The target is a 4-oxalocrotonate tautomerase-like domain-containing protein from Betaproteobacteria. Its sequence: MPILMLKIAPLQNPERYQALAAALTRLTADILGKRAEVTAVVIDDLPRARWWVGGGAVQGATALLEIGITAGTNTEAEKARFIDAAYRELQRQLAPDGGFELASYVTVRELPATDWGYGGRTQRARQLARSTA

The site takes in the target's N-terminus, several loops and a helix near the C-terminus. The binder is a nanobody, with this starting sequence: QVQLVESGGGLVQAGDSLRLSCAASGLTSDDYAMGWFRQAPGREREFVASILLSTGKKYGTDSVKGRFAISRDNAKNTMYLQMNSLKPEDTAVYYCAAWDAFLDEKDLDYWGQGTQVTVSS

Structure prediction before any mutation:
Amino acid sequence: MPILMLKIAPLQNPERYQALAAALTRLTADILGKRAEVTAVVIDDLPRARWWVGGGAVQGATALLEIGITAGTNTEAEKARFIDAAYRELQRQLAPDGGFELASYVTVRELPATDWGYGGRTQRARQLARSTA
Amino acid sequence: QVQLVESGGGLVQAGDSLRLSCAASGLTSDDYAMGWFRQAPGREREFVASILLSTGKKYGTDSVKGRFAISRDNAKNTMYLQMNSLKPEDTAVYYCAAWDAFLDEKDLDYWGQGTQVTVSS
Repeated sequence: MPILMLKIAPLQNPERYQALAAALTRLTADILGKRAEVTAVVIDDLPRARWWVGGGAVQGATALLEIGITAGTNTEAEKARFIDAAYRELQRQLAPDGGFELASYVTVRELPATDWGYGGRTQRARQLARSTA
Repeated sequence: QVQLVESGGGLVQAGDSLRLSCAASGLTSDDYAMGWFRQAPGREREFVASILLSTGKKYGTDSVKGRFAISRDNAKNTMYLQMNSLKPEDTAVYYCAAWDAFLDEKDLDYWGQGTQVTVSS
């Protein structure tokens, strides 16, 4: 169900992309209770020279993760746990020896059920169809 | 209207294999996924594996990767969990479930009654 948009620096290899996608899918399912089979993870990587914090190019590894979820389907505590766990997993994979950029952000974007969907139907329309079935 | 009936649980020794079955009826849409969850005593129910009915795409948790395989027969009303190289930590009640893959509301999920798997050392 959710969409994860991940940007990372420095450039990585295909094995790393697979490991990141698998780990983020698992955390999304385990912590937020989301459907693993339709969890999408999109990964872009960049050289460090194109990533800037405080006006300077980053010296270590870094990441920006945004997850889109349907509003009202997770508690504040679950979102806090996900933000922490996702940050630590990104740090573990991208900078196991230290130097992970502290300004590596994890964002949870809550979307009204009327305002997103897939298969040509809003999440609200799917909710109603299942509730009245 | 959706009904799920598990079978195939039992007592086995570490290293053994076991195949769980889930017979499903009343699934009227390809939007469903089917899958297996397990719950050991005193622990929260944990996801094991799932299959998306529209594409056959499969997912599994890391702790069983390479050991458990989910499948569905050509009739598409029975799902299986092949469990190989069983370990004592796999001991749990295994539940079959079905859910709309595109909805996150857990109260709309369908659950079987569970089948016990016990793995002795």

Numbering runs sequentially along each chain rather than by an antibody scheme. All structures and binding effects here are computed, not measured. In the starting model, binder CDR3 lies between the target's K34–V38 loop and the helix bearing R126, Q127 and R130.

Step 1 makes two CDR3 mutations, D100→Y and A101→N. D100 forms a salt bridge with target R130, while A101 only grazes target M1, R35, V38 and Y118. The pair probably makes a worse binder, so the starting design stays. No reliable pose emerges; the lost charge, the added bulk or both could be responsible.

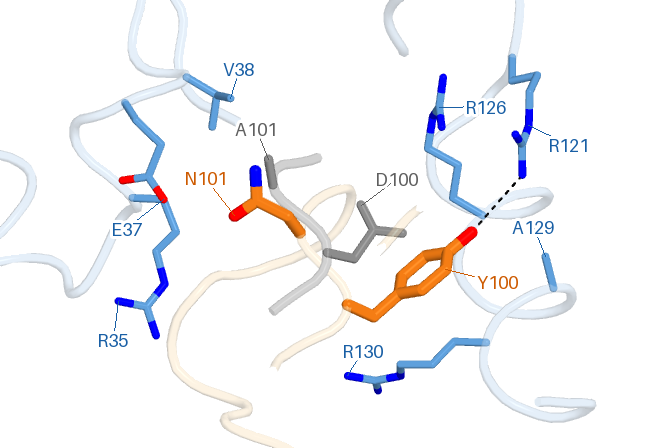
D100→Y and A101→N near target R35, R126 and R130, with old side chains gray, new ones orange and target residues blue. Dashes in these pictures mark polar contacts in a single prediction; the discussion ignores those that don't recur across predictions.

Step 2 pairs L52→M in CDR2 with L108→Q in CDR3. L52 brushes target E37 and V38, and L108 brushes target R130 and S131. Owing to these mutations, the complex is predicted to strengthen, and both carry forward. Q108 rests against target R130 and makes a backbone hydrogen bond with it, while M52 has no steady contact. Binder D104 gains hydrogen bonds to target T70, though binder Y32, Y59 and D100 lose packing. A polar glutamine may suit the arginine's surroundings, but neither mutation is isolated.

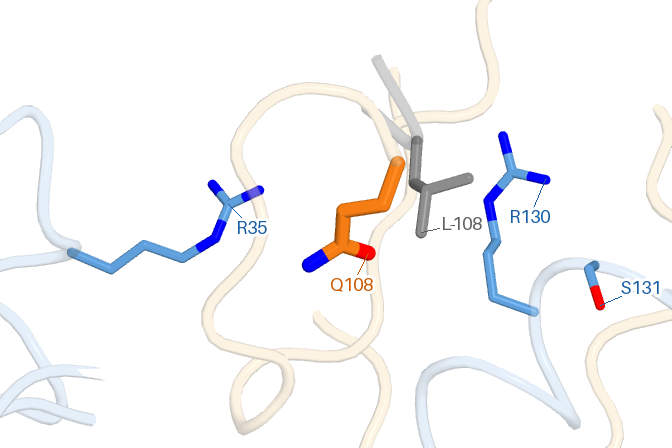
L108→Q beside target R35, R130 and S131.

Step 3 tries L103→Y and Y110→N in CDR3. L103 lies along target R126, Q127 and R130, and Y110 also leans on that last arginine. Following these mutations, the nanobody is expected to bind far more weakly than the best design so far, and both are dropped. The model cannot place it with confidence. A rigid ring may crowd the helix, or the shorter asparagine may give up useful packing.

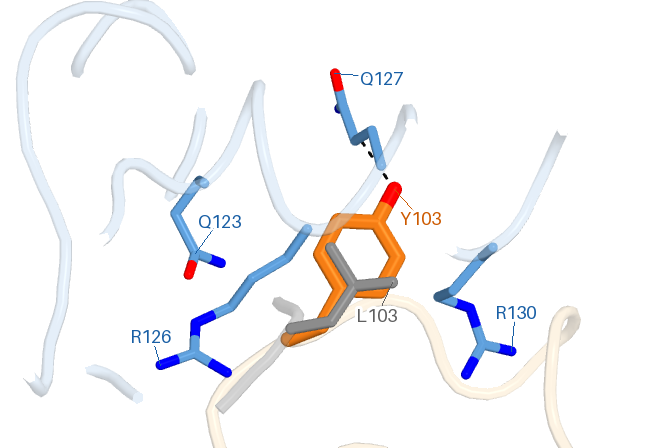
L103→Y beside target Q123, R126, Q127 and R130.

Step 4 is D31→Y in CDR1, where the aspartate forms salt bridges with target R121 and R126. The predicted effect on affinity is strongly detrimental, so D31 stays. No dependable pose is found, plausibly because tyrosine cannot offset the arginines' charge, though its size could also matter.

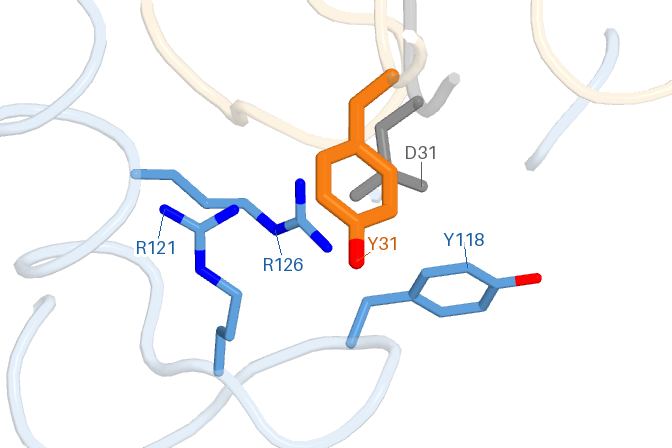
D31→Y near target Y118, R121 and R126.

Step 5 combines F102→R and Y110→L in CDR3. F102 sits against target M1, V38, Y118 and R126, with a backbone hydrogen bond to target Q123; Y110 touches target R130. This is probably a far worse binder, and it is set aside. Its placement is uncertain, and this step alone cannot apportion the loss.

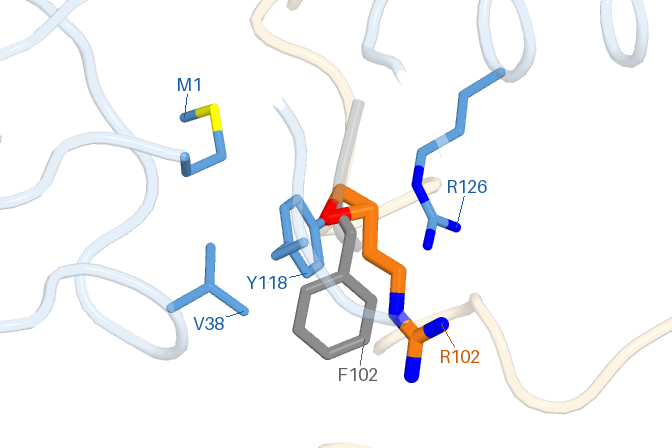
F102→R among target M1, V38, Y118 and R126.

Step 6 makes F102→R alone, replacing the same ring between target V38 and Y118. Owing to this mutation, the modelled complex weakens greatly, and F102 stays. There is again no trustworthy pose. The arginine is enough to cause a large loss, probably by bringing positive charge into a partly nonpolar patch beside target R126. The effect of Y110→L remains unknown.

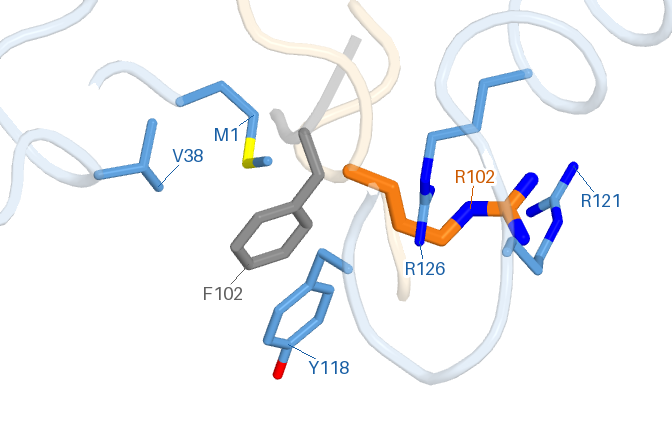
F102→R laid onto the earlier design's pose, near target V38, Y118, R121 and R126.

Step 7 is D31→A, removing the CDR1 carboxylate that pairs with target R121 and R126. Following this mutation, predicted binding is much weaker, and D31 is retained. No convincing pose results. Since small alanine and large tyrosine both fare badly, the missing charge is the likelier cause.

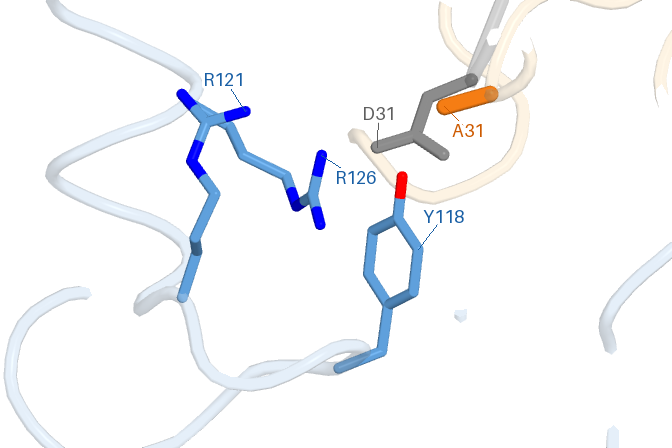
D31→A near target Y118, R121 and R126.

Step 8 is F102→P, exchanging the CDR3 ring that contacts target M1, V38, Y118 and R126. The expected effect on affinity is beneficial, and proline joins the best design so far. P102 keeps the packing against target Y118 and R126 and the backbone hydrogen bond to Q123. Binder Y59 regains target A36, and binder Y110 hydrogen-bonds to target R130. An aromatic ring appears unnecessary here: proline is uncharged too, and may steady the loop.

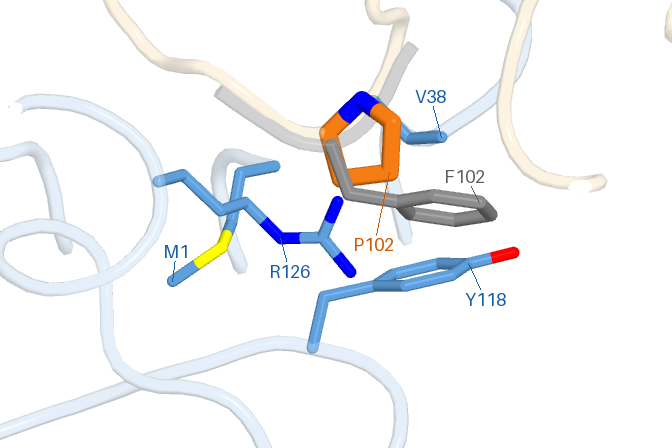
F102→P among target M1, V38, Y118 and R126.

Step 9 is S50→P in CDR2, where serine hydrogen-bonds to target E37. The result is probably a much worse binder, so S50 stays. The model finds no secure placement. Proline lacks the hydroxyl and may also distort the nanobody's strand.

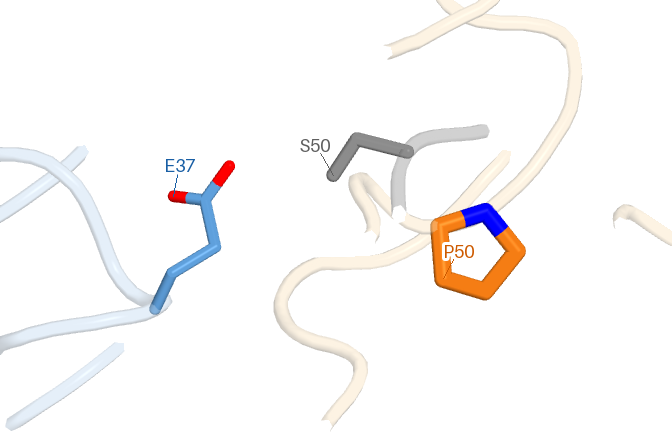
S50→P laid onto the earlier design's pose, beside target E37.

Step 10 combines M52→L in CDR2 with D107→Q in CDR3. M52 now touches target V38, while D107 has no steady partner. With these mutations, the complex is predicted to hold about as before, and neither is adopted. L52 only skims target V38 and Y118. Q107 packs against target R130 as binder Q108 stops doing so. Binder E105 gains a hydrogen bond to target Q127, while binder D100 loses its salt bridge to target R126. The gains and losses may cancel.

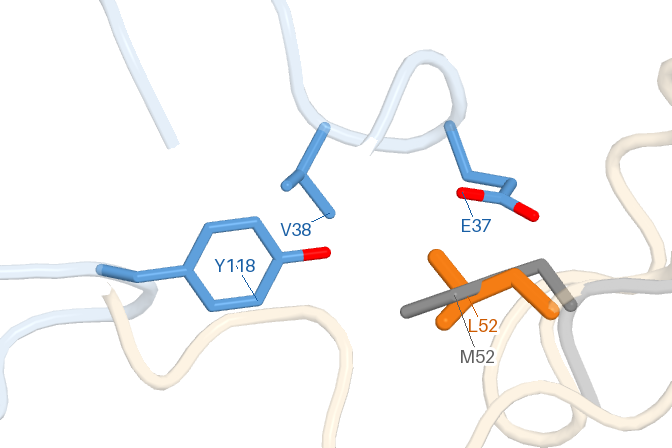
M52→L near target E37, V38 and Y118.

Step 11 is W99→R in CDR3. The tryptophan lies against target R35 and E37 and hydrogen-bonds to the latter. Following this mutation, the nanobody is expected to bind far more weakly, so it is discarded. No reliable pose is obtained. Although arginine could pair with target E37, repulsion from target R35 and loss of the ring may outweigh that.

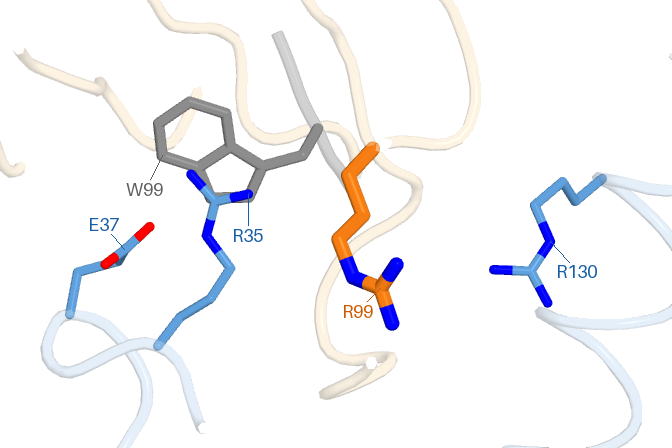
W99→R near target R35, E37 and R130.

Step 12 makes P102→F and D104→S in CDR3. P102 contacts target Y118, Q123 and R126; D104 forms a salt bridge with target K34 and hydrogen bonds with target T70 and Q123. The computed effect on affinity is strongly detrimental, and neither is kept. F102 packs against target V38 and Y118, but S104 makes only glancing contacts, and binder D100 and K106 lose salt bridges. Losing the aspartate's network plausibly hurts, though undoing the helpful proline may contribute too.

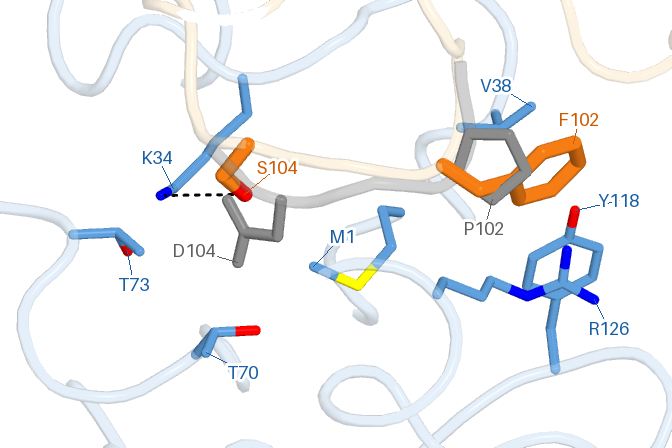
P102→F and D104→S near target K34, V38, T70 and Y118.

Step 13 is W99→Y, changing the CDR3 ring that rests on target R35 and E37. This is probably a better binder, and it becomes the best design so far. Y99 preserves both contacts and the hydrogen bond to target E37. Binder D31 and D100 gain packing, binder Y110 leaves target R130, and binder D104 trades its salt bridge with target K34 for a hydrogen bond to the backbone of target M1. The smaller ring may let the loop settle differently, but its own contacts do not explain the gain.

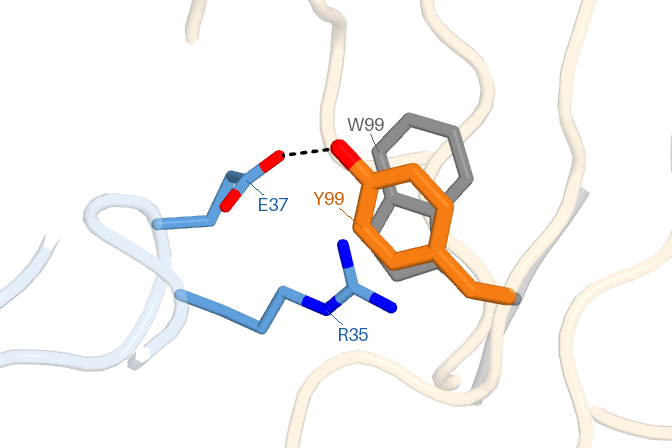
W99→Y beside target R35 and E37.

Step 14 pairs S50→E in CDR2 with Y110→R in CDR3. S50 hydrogen-bonds to target E37, and Y110 now scarcely reaches target A133. Owing to the pair, the predicted complex weakens sharply, and both are dropped. The pose is unresolved. Glutamate may repel target E37, and arginine may be unwelcome near the basic helix.

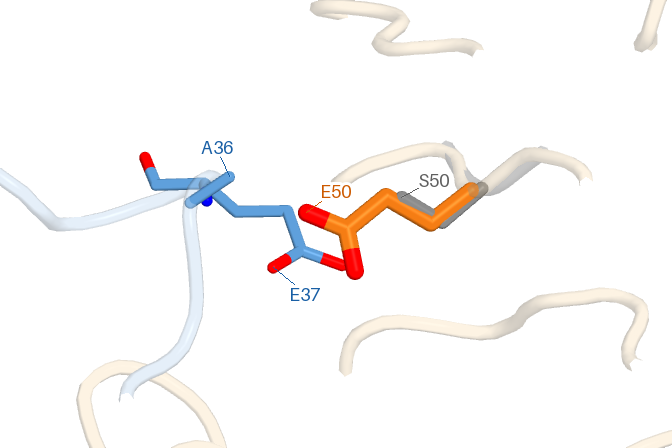
S50→E laid onto the earlier design's pose, beside target A36 and E37.

Step 15 combines K57→I in CDR2 with L103→M in CDR3. K57 has no lasting contact, while L103 lies along target R126, Q127 and R130. Following these mutations, the nanobody is predicted to bind more strongly, and both carry forward. I57 grazes target E37, and M103 rests on both arginines. Binder M52 reaches target Y118, and binder P102 and D104 gain backbone hydrogen bonds with target M1 and K34 respectively, although some packing is lost elsewhere. Flexible methionine may fit the helix better, or removing a lysine may suit this basic site.

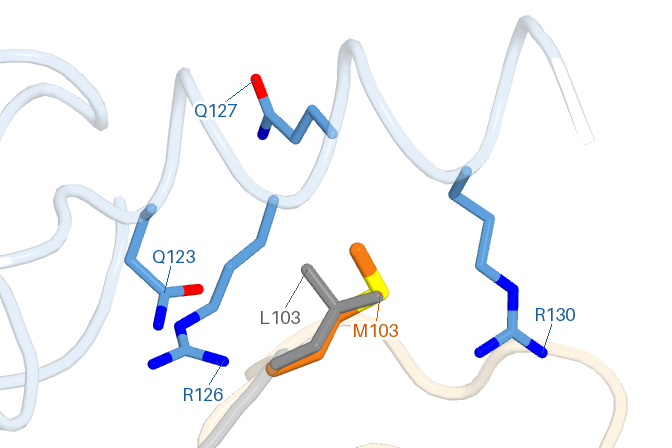
L103→M beside target Q123, R126, Q127 and R130.

Step 16 is K106→R in CDR3, where lysine forms a salt bridge with target E78. No appreciable effect on affinity is expected, and K106 stays. R106 instead lies against target G33 and R35, where new packing may offset the lost salt bridge and the nearby like charge.

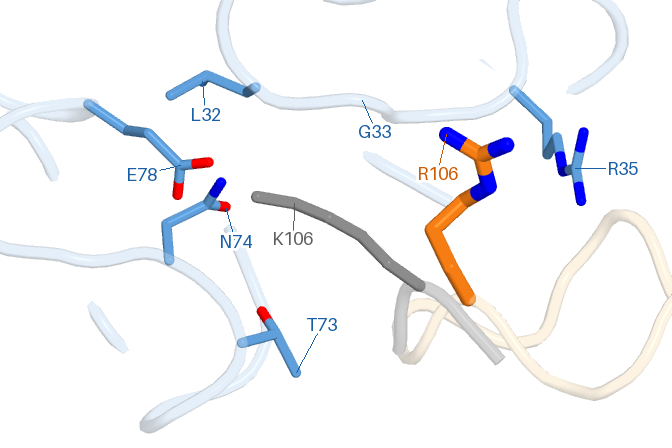
K106→R near target G33, R35 and E78.

The best design overall comes from step 15 and carries L52→M, K57→I, W99→Y, F102→P, L103→M and L108→Q. It is predicted to bind far better than the start, with moderate confidence in the modelled interface. Its sequence: QVQLVESGGGLVQAGDSLRLSCAASGLTSDDYAMGWFRQAPGREREFVASIMLSTGIKYGTDSVKGRFAISRDNAKNTMYLQMNSLKPEDTAVYYCAAYDAPMDEKDQDYWGQGTQVTVSS

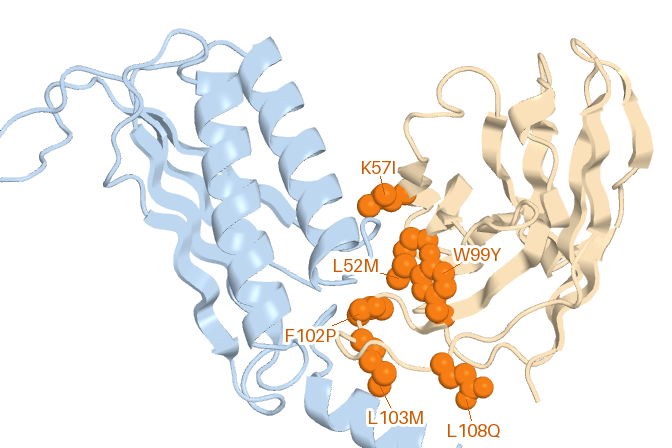
The final complex, with the target pale blue, the binder pale orange and side chains that differ from the start as orange spheres.

The predictions favor a binder that meets this basic site with carboxylates: D31 against target R121 and R126, probably supported by D100 at target R126 and by D104 hydrogen-bonding to target T70. They favor a hydrogen-bonding aromatic at binder position 99, tyrosine over tryptophan, against target R35 and E37, and proline at 102 against target Y118 and R126. Serine at binder position 50 appears to suit target E37. Methionines at 52 and 103, isoleucine at 57 and glutamine at 108 have support only from paired mutations. The predictions argue against arginine at 99 or 102, proline at 50 and loss of the charge at 31, and less certainly against tyrosine at 100 or 103, serine at 104 and glutamate at 50.